Minibinder edits against a Sphingobium hemerythrin domain-containing protein

Target, a hemerythrin domain-containing protein from Sphingobium: MDIDELRRQHADVIAIAEQLAEAVADDTQPRSVSALRWRLARLLLAHLAIEDDHFYPAMLARGNAAARATASRFQSEMGTLSAAFTRYMAAWTDPEIAAQWPRFCVETRAILAALGRRVEQENVLLYPLAPPDWHRRSRVLPSRTSA

Starting minibinder, 69 residues: SAISDEELDRELRKFVRRYYEETPEETGSGDGEISDDRASAIVREAIDRARRKGFTSLEEYYRVVIFLL

Modelled complex:
């Protein structure tokens, strides 16, 4: 696993999320948001798939007791965010956004806040518990010691 | 709750077409349309992948569609 790559994916997701947050900041000024919303969805779900298929299995297999316990908690909660975001994308078609811009803004800010909290928790609480050799800075002087 | 195969196909095709309608510049489709053949290919692949993962809810199928787009 490459934790620096996962953190870069977080930064990419957050950058799009911030653009969307700016676009919905004014409940009285409708903006075109479809490209931003679909780009966010594709980046987020691709990142979540990498975590589900690779990161969590590796953490549960190779992490210490604290790392495995934390990874198990985060994994059990991941389906909730993914489902909520998918429902949000399915519900808010362009006609609905146009018809209910202020409500759309409120719901968009809520889902983006949930996303931001999850990314921060992963960066601060989860990723630091990964094995040291998964961090790029630990690769500068690789250990000669094997198992 | 189970969704019929006919209803699943209809909902996923509608979701794929919505992506193209809403992002014509991103998809290279100037009219916001996708051919029936290409929509069928995306829907078929999404159903195959979701079933291999044991997914059963419409939301889980939508998630796979978004991944394939």

The site was a largely helical face of the target, with W38, R42 and L45 along one stretch and T86, R87, A90 and D94 along another. The binder met it mainly through its first and third helices. All structures and outcomes here were predicted by a model, and none was checked at the bench.

Each candidate was compared with the parent sequence, the best design up to that point. Edited residues always belong to the binder, and the partners they touch to the target.

1. Y19V and E59Q changed a first-helix tyrosine that lay against W38 and hydrogen-bonded to R42, and a third-helix glutamate salt-bridged to R87. The candidate was far less likely to bind, by the model, and had no reliable docked arrangement. Valine was probably too short to replace the ring, although E59Q could have contributed.

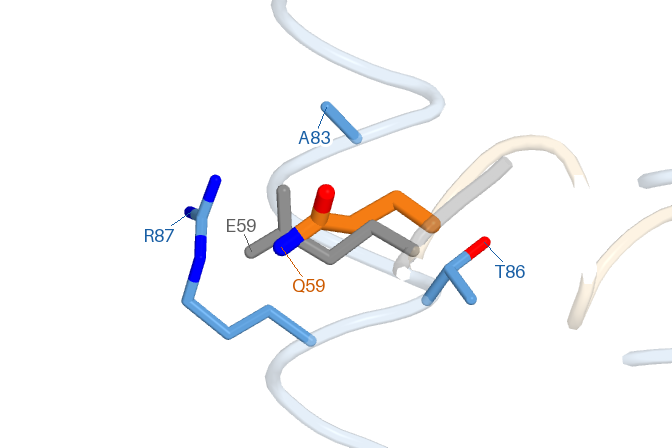
E59Q near target A83, T86 and R87, with the old side chain gray, the new one orange and target residues blue. Dashes in these pictures mark polar contacts in a single prediction; the discussion ignores those that don't recur across predictions.

2. T23V and S57E altered two loop residues: T23 touched W38, while S57 had no lasting partner. The result was a predicted loss. V23 still reached W38, and binder E26 traded its salt bridge with target R39 for one with R42, leaving A35 as well. These shifts offered no clear explanation.

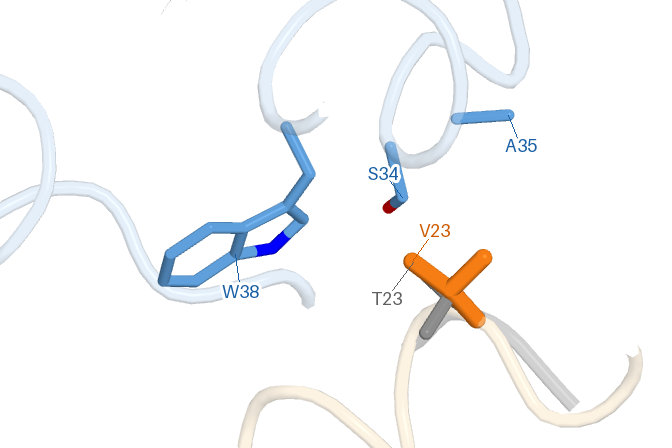
T23V with target S34, A35 and W38.

3. I34V shortened a loop residue away from the interface, and Y62R replaced a third-helix ring resting on T86 and A90. This pair came out ahead in the prediction and became the parent sequence. R62 retained the A90 contact, binder L69 settled against target W38, and binder R18 no longer sat near the like charge of target R37. Those indirect changes may have helped, but neither edit could be credited alone.

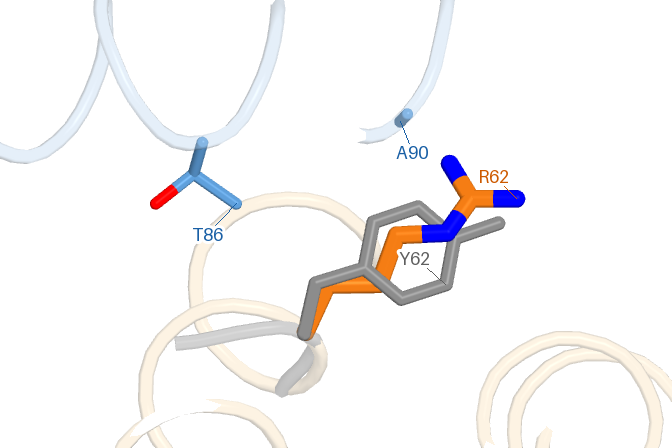
Y62R with target T86 and A90.

4. Y19H and E22M both fell in the first helix. Y19 contacted W38 and R42, while E22 hydrogen-bonded to W38 and the D94 backbone despite lying near that aspartate's charge. Predicted binding fell steeply, and the model could not place the binder with confidence. Methionine cannot reproduce a carboxylate's hydrogen bonds, and histidine offers less hydrophobic surface than tyrosine, so either could have been responsible.

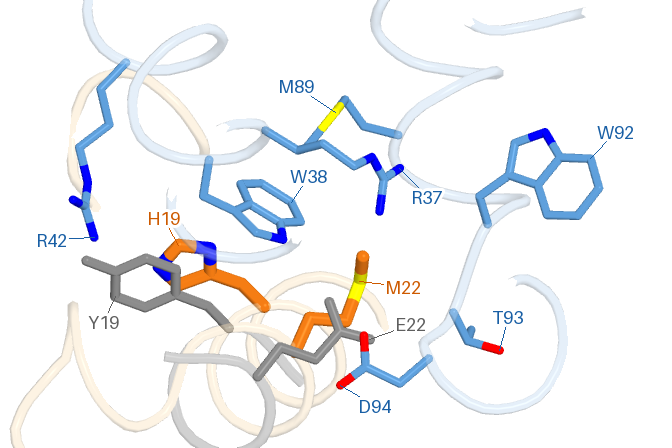
E22M and Y19H with target W38, R42 and D94.

5. F15V and R18F changed first-helix neighbors: F15 packed against W38 and A90, and R18 touched A90 and T93 while hydrogen-bonding to the M89 and A90 backbone. The candidate was predicted to bind much worse, with no convincing placement. It plausibly suffered from losing both a packing ring and a hydrogen-bond donor.

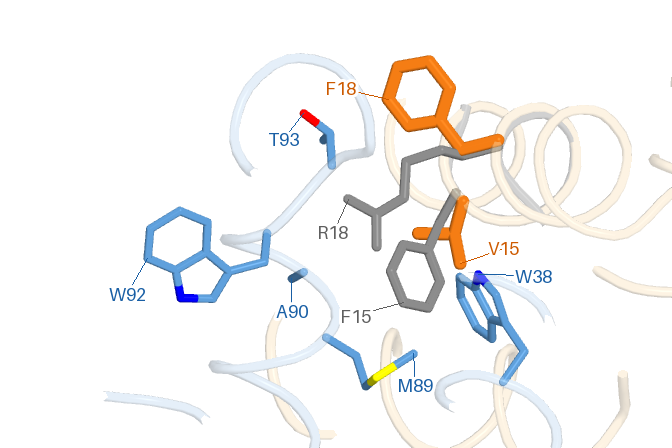
R18F and F15V laid onto the earlier design's pose, with target W38, M89, A90 and T93.

6. R18Q shortened that backbone-binding arginine, and F67N removed a third-helix ring lying on A46 and A49. Together they gave a predicted gain and were carried into the new parent sequence. Q18 kept the M89 backbone bond and packed on W38 and T93, while N67 hydrogen-bonded to the L45 backbone. Binder F15 also reached target M89, and binder E59 gained a backbone hydrogen bond with target T86. Neutral amides seemed well suited to exposed backbone on this arginine-rich face, though their separate contributions were unresolved.

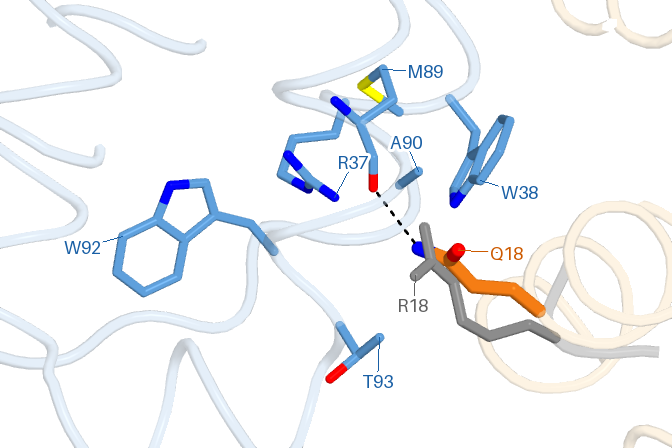
R18Q with target W38, M89, A90 and T93.

7. Y19F removed the hydroxyl from the tyrosine bonded to R42, and E26Q neutralized a loop residue that only grazed A35 and R42. The prediction was essentially unchanged, so the parent sequence stayed. F19 still packed on W38 and R42, and Q26 remained marginal, suggesting that the ring at 19 mattered more than its hydrogen bond.

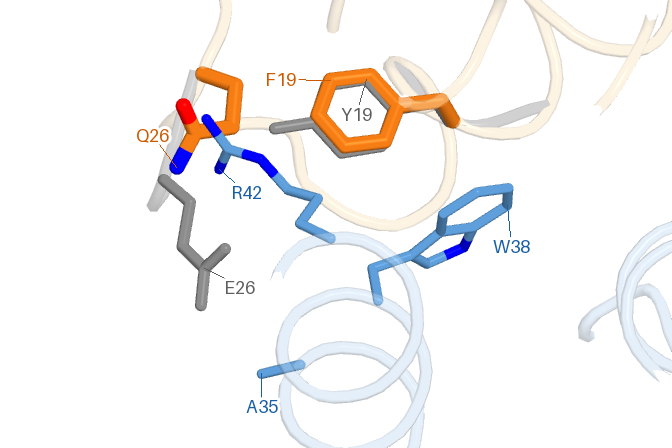
Y19F and E26Q with target A35, W38 and R42.

8. E26K reversed the charge of that peripheral loop residue, and K53R changed a second-helix lysine paired with target D53. The candidate came out about level in the prediction. R53 preserved the salt bridge, while K26 sat near the positive R42 and binder Y19 and L69 each lost a contact with that arginine. Position 26 was perhaps exposed enough to tolerate the repulsion.

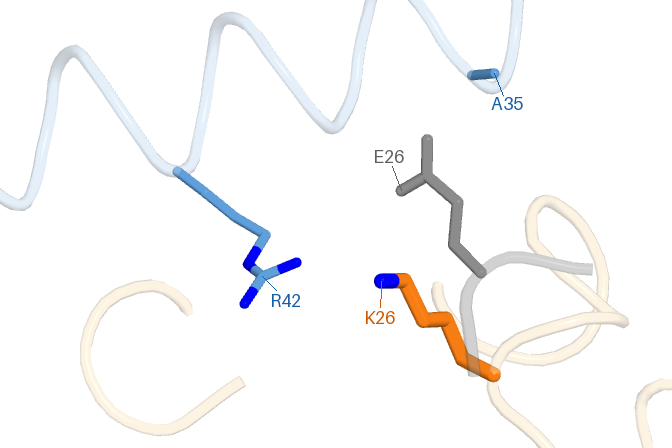
E26K with target A35 and R42.

9. F55Y altered a loop residue with no regular partner. E59P replaced the glutamate that touched A83, paired with R87 and made the backbone bond with T86. There was no appreciable predicted change. Y55 only brushed D52, while P59 kept the A83 contact and the T86 bond. The R87 salt bridge thus looked dispensable, although a new one between binder E26 and target R39 may have compensated.

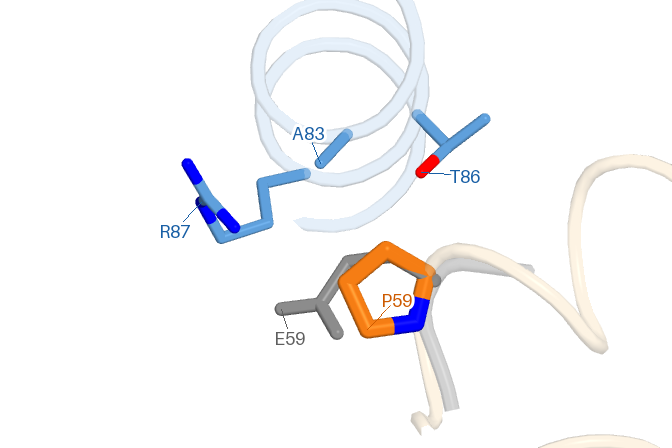
E59P with target A83, T86 and R87.

10. F15Y added a hydroxyl to the ring lying among W38, M89 and A90, and E22T shortened the glutamate bonded to W38 and D94. A large predicted loss followed, without a trustworthy pose. Threonine probably could not span the same distance, and the hydroxyl may have been unwelcome in a hydrophobic patch.

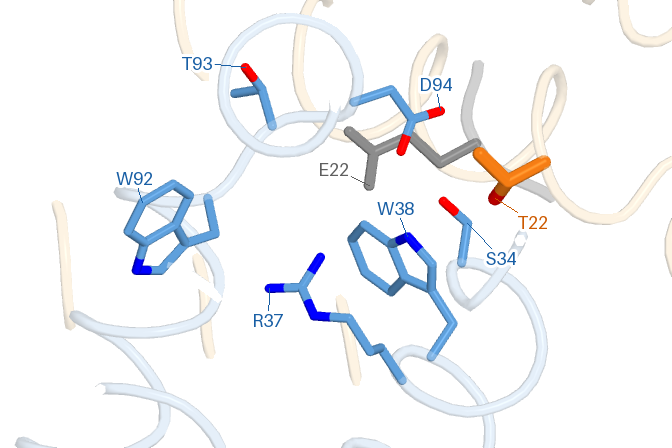
E22T with target R37, W38, T93 and D94.

11. Y19F again trimmed the tyrosine on W38 and R42, now with N67W replacing the asparagine bonded to the L45 backbone. The pair was predicted to diminish binding. F19 kept its packing, and W67 kept the bond while adding contacts with L45 and A49. Since Y19F had been tolerated in candidate 7, tryptophan was the likelier cause, perhaps through its bulk; the contacts alone did not explain the drop.

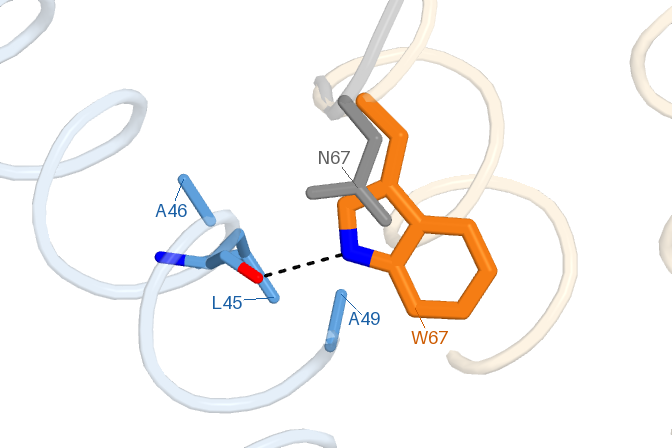
N67W with target L45, A46 and A49.

12. E59T shortened the glutamate on A83, T86 and R87. L69R changed the terminal leucine, which touched W38 and bonded to R42 through its backbone. This candidate came out far behind in the prediction. T59 still packed but lost its polar links, and R69 left W38 to lie against R42. Repulsion between the arginines was a plausible cause, and binder N67 also lost its bond to target L45.

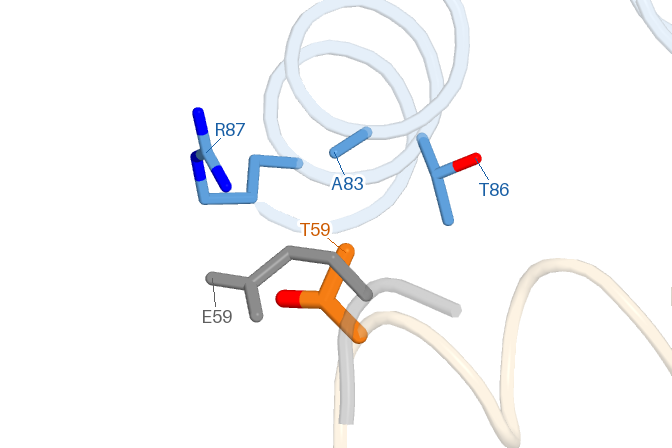
E59T with target A83, T86 and R87.

13. Q18Y and R62F put rings in place of the glutamine bonded to the M89 backbone and the arginine lying on T86 and A90. By the model, binding became much less likely, and no dependable complex emerged. Position 62 had accommodated tyrosine in the starting design, so suspicion fell more on 18, where phenylalanine had also accompanied a steep predicted loss.

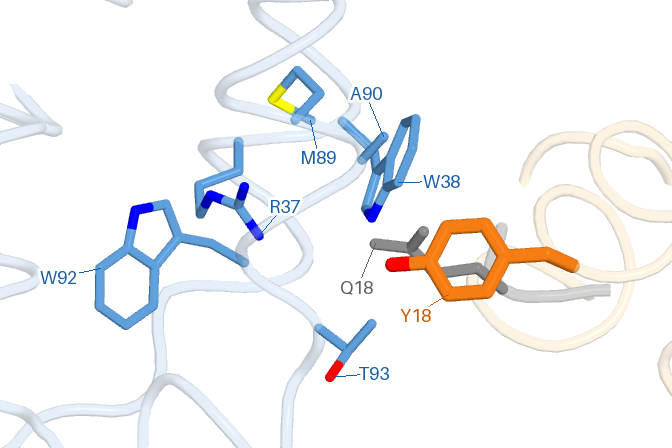
Q18Y with target W38, M89, A90 and T93.

14. R63L replaced a third-helix arginine that packed on L45, paired with D52 and hydrogen-bonded to S82, while N67D charged the amide bonded to L45. The edits were predicted to diminish binding sharply. L63 touched L45 and S82 without polar bonds, and D67 merely skimmed A49. Neither new side chain can normally donate a hydrogen bond, which probably accounted for the loss.

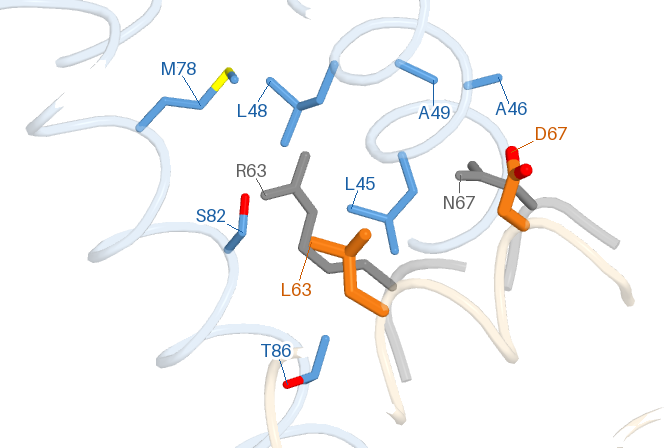
R63L and N67D with target L45, A49 and S82.

15. F15Y revisited the ring on W38, M89 and A90, alongside E59H at the glutamate linked to T86 and R87. The predicted loss was large. Y15 retained its packing and even bonded to the T86 backbone, but H59 touched only A83. The cost could have come from burying the hydroxyl or from losing position 59's hold on T86.

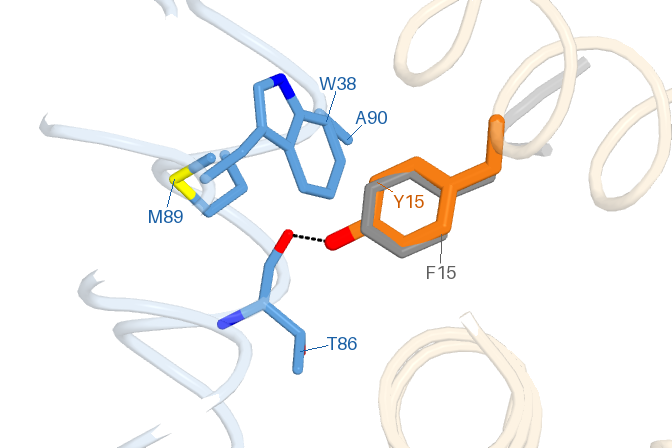
F15Y with target W38, T86, M89 and A90.

16. E26M changed the loop glutamate grazing A35 and R42, and L69F enlarged the terminal leucine on W38. Predicted binding held roughly steady. M26 spread across W38, R39 and R42, while F69 packed on W38 and R42 without the backbone bond. Extra hydrophobic contact at these probably flexible edges apparently brought little, and the parent sequence was retained.

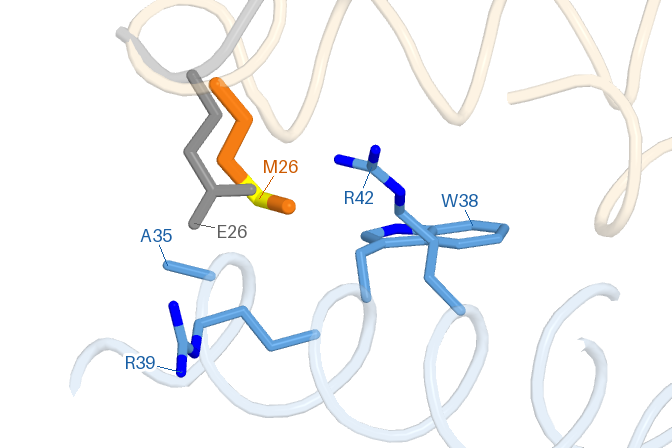
E26M with target A35, W38, R39 and R42.

17. E59W and N67V made hydrophobic replacements for the residues hydrogen-bonded to T86 and L45, respectively. The candidate was predicted to bind far worse. W59 shifted onto G79, S82 and A83, V67 merely touched L45, and binder R62 left target T86. Packing seemed a poor substitute for the hydrogen bonds at either end of the third helix.

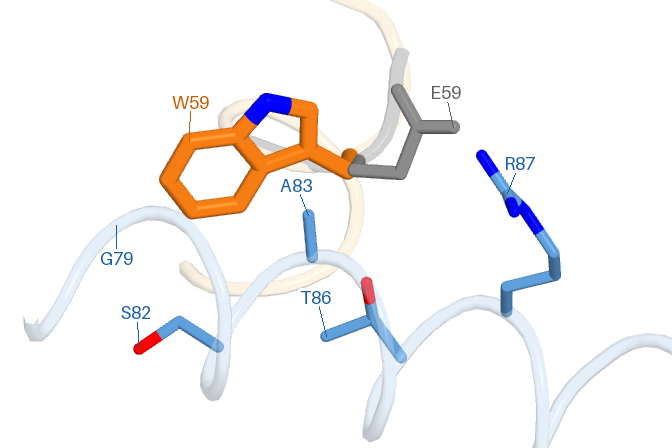
E59W with target G79, S82, A83, T86 and R87.

18. Y19I and L69Q changed the first-helix tyrosine and the terminal leucine, both in contact with W38 and R42. The pair fell well behind in the prediction, and its placement was uncertain. Branched isoleucine probably could not mimic a flat ring, and polar glutamine may have covered W38 less well.

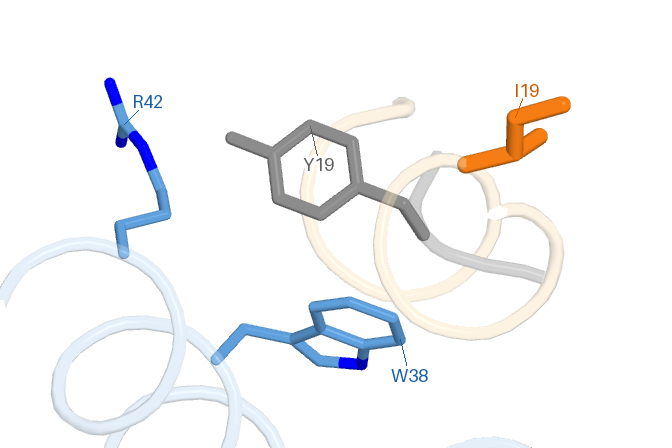
Y19I laid onto the earlier design's pose, with target W38 and R42.

19. Y19D put an acid in place of the ring on W38 and R42, and E26Q again neutralized the glutamate skirting A35 and R42. The model rated this candidate far less likely to bind and found no firm pose. E26Q had been tolerated in candidate 7, which pointed to Y19D: an acid near R42 apparently could not make up for the missing aromatic surface.

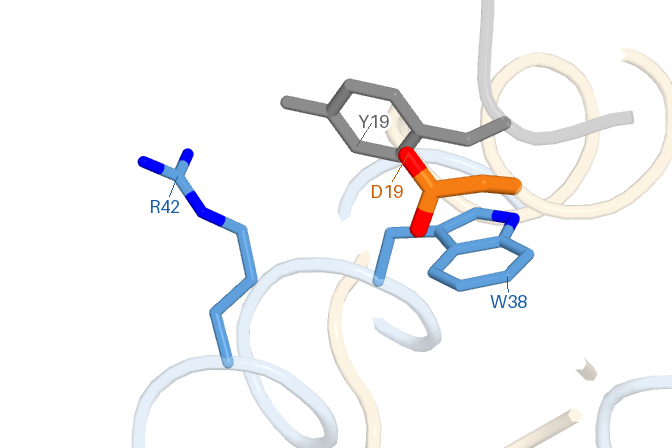
Y19D laid onto the earlier design's pose, with target W38 and R42.

The best design was candidate 6, carrying R18Q, I34V, Y62R and F67N. It had a confidently modelled interface and was predicted to bind far better than the starting design.

Final sequence: SAISDEELDRELRKFVRQYYEETPEETGSGDGEVSDDRASAIVREAIDRARRKGFTSLEEYRRVVINLL

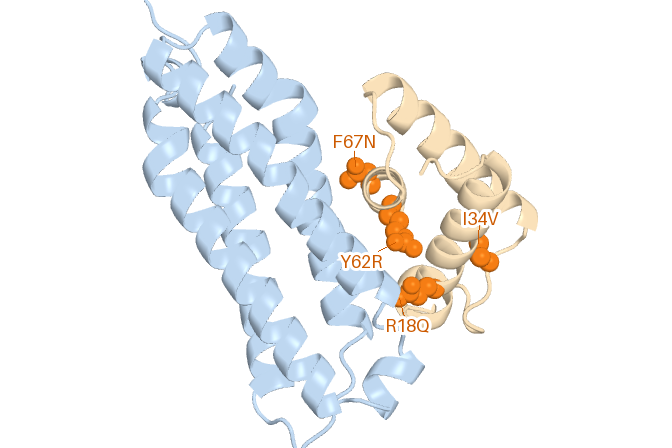
The whole final complex, with the target pale blue, the binder pale orange and side chains that differ from the start as orange spheres.

The predictions favored a binder built around target W38, with phenylalanine at binder position 15, tyrosine or phenylalanine at 19, glutamate at 22 for hydrogen bonds, and a hydrophobic residue at 69. They also favored neutral amides at 18 and 67, facing the target's M89 and L45 backbone. Along the binder's third helix, R62 lay on target T86 and A90, R63 reached D52 and S82, and I66, never edited, packed on A41, R42 and L45. Glutamate or proline at binder position 59 preserved the bond with T86, while position 26 tolerated varied chemistry.

Because edits came in pairs, individual preferences remained inferences. The predictions argued against small or polar replacements at binder position 19, rings at 18, tyrosine at 15, arginine at 69, and trading the polar bonds at 22, 59, 63 or 67 for hydrophobic bulk.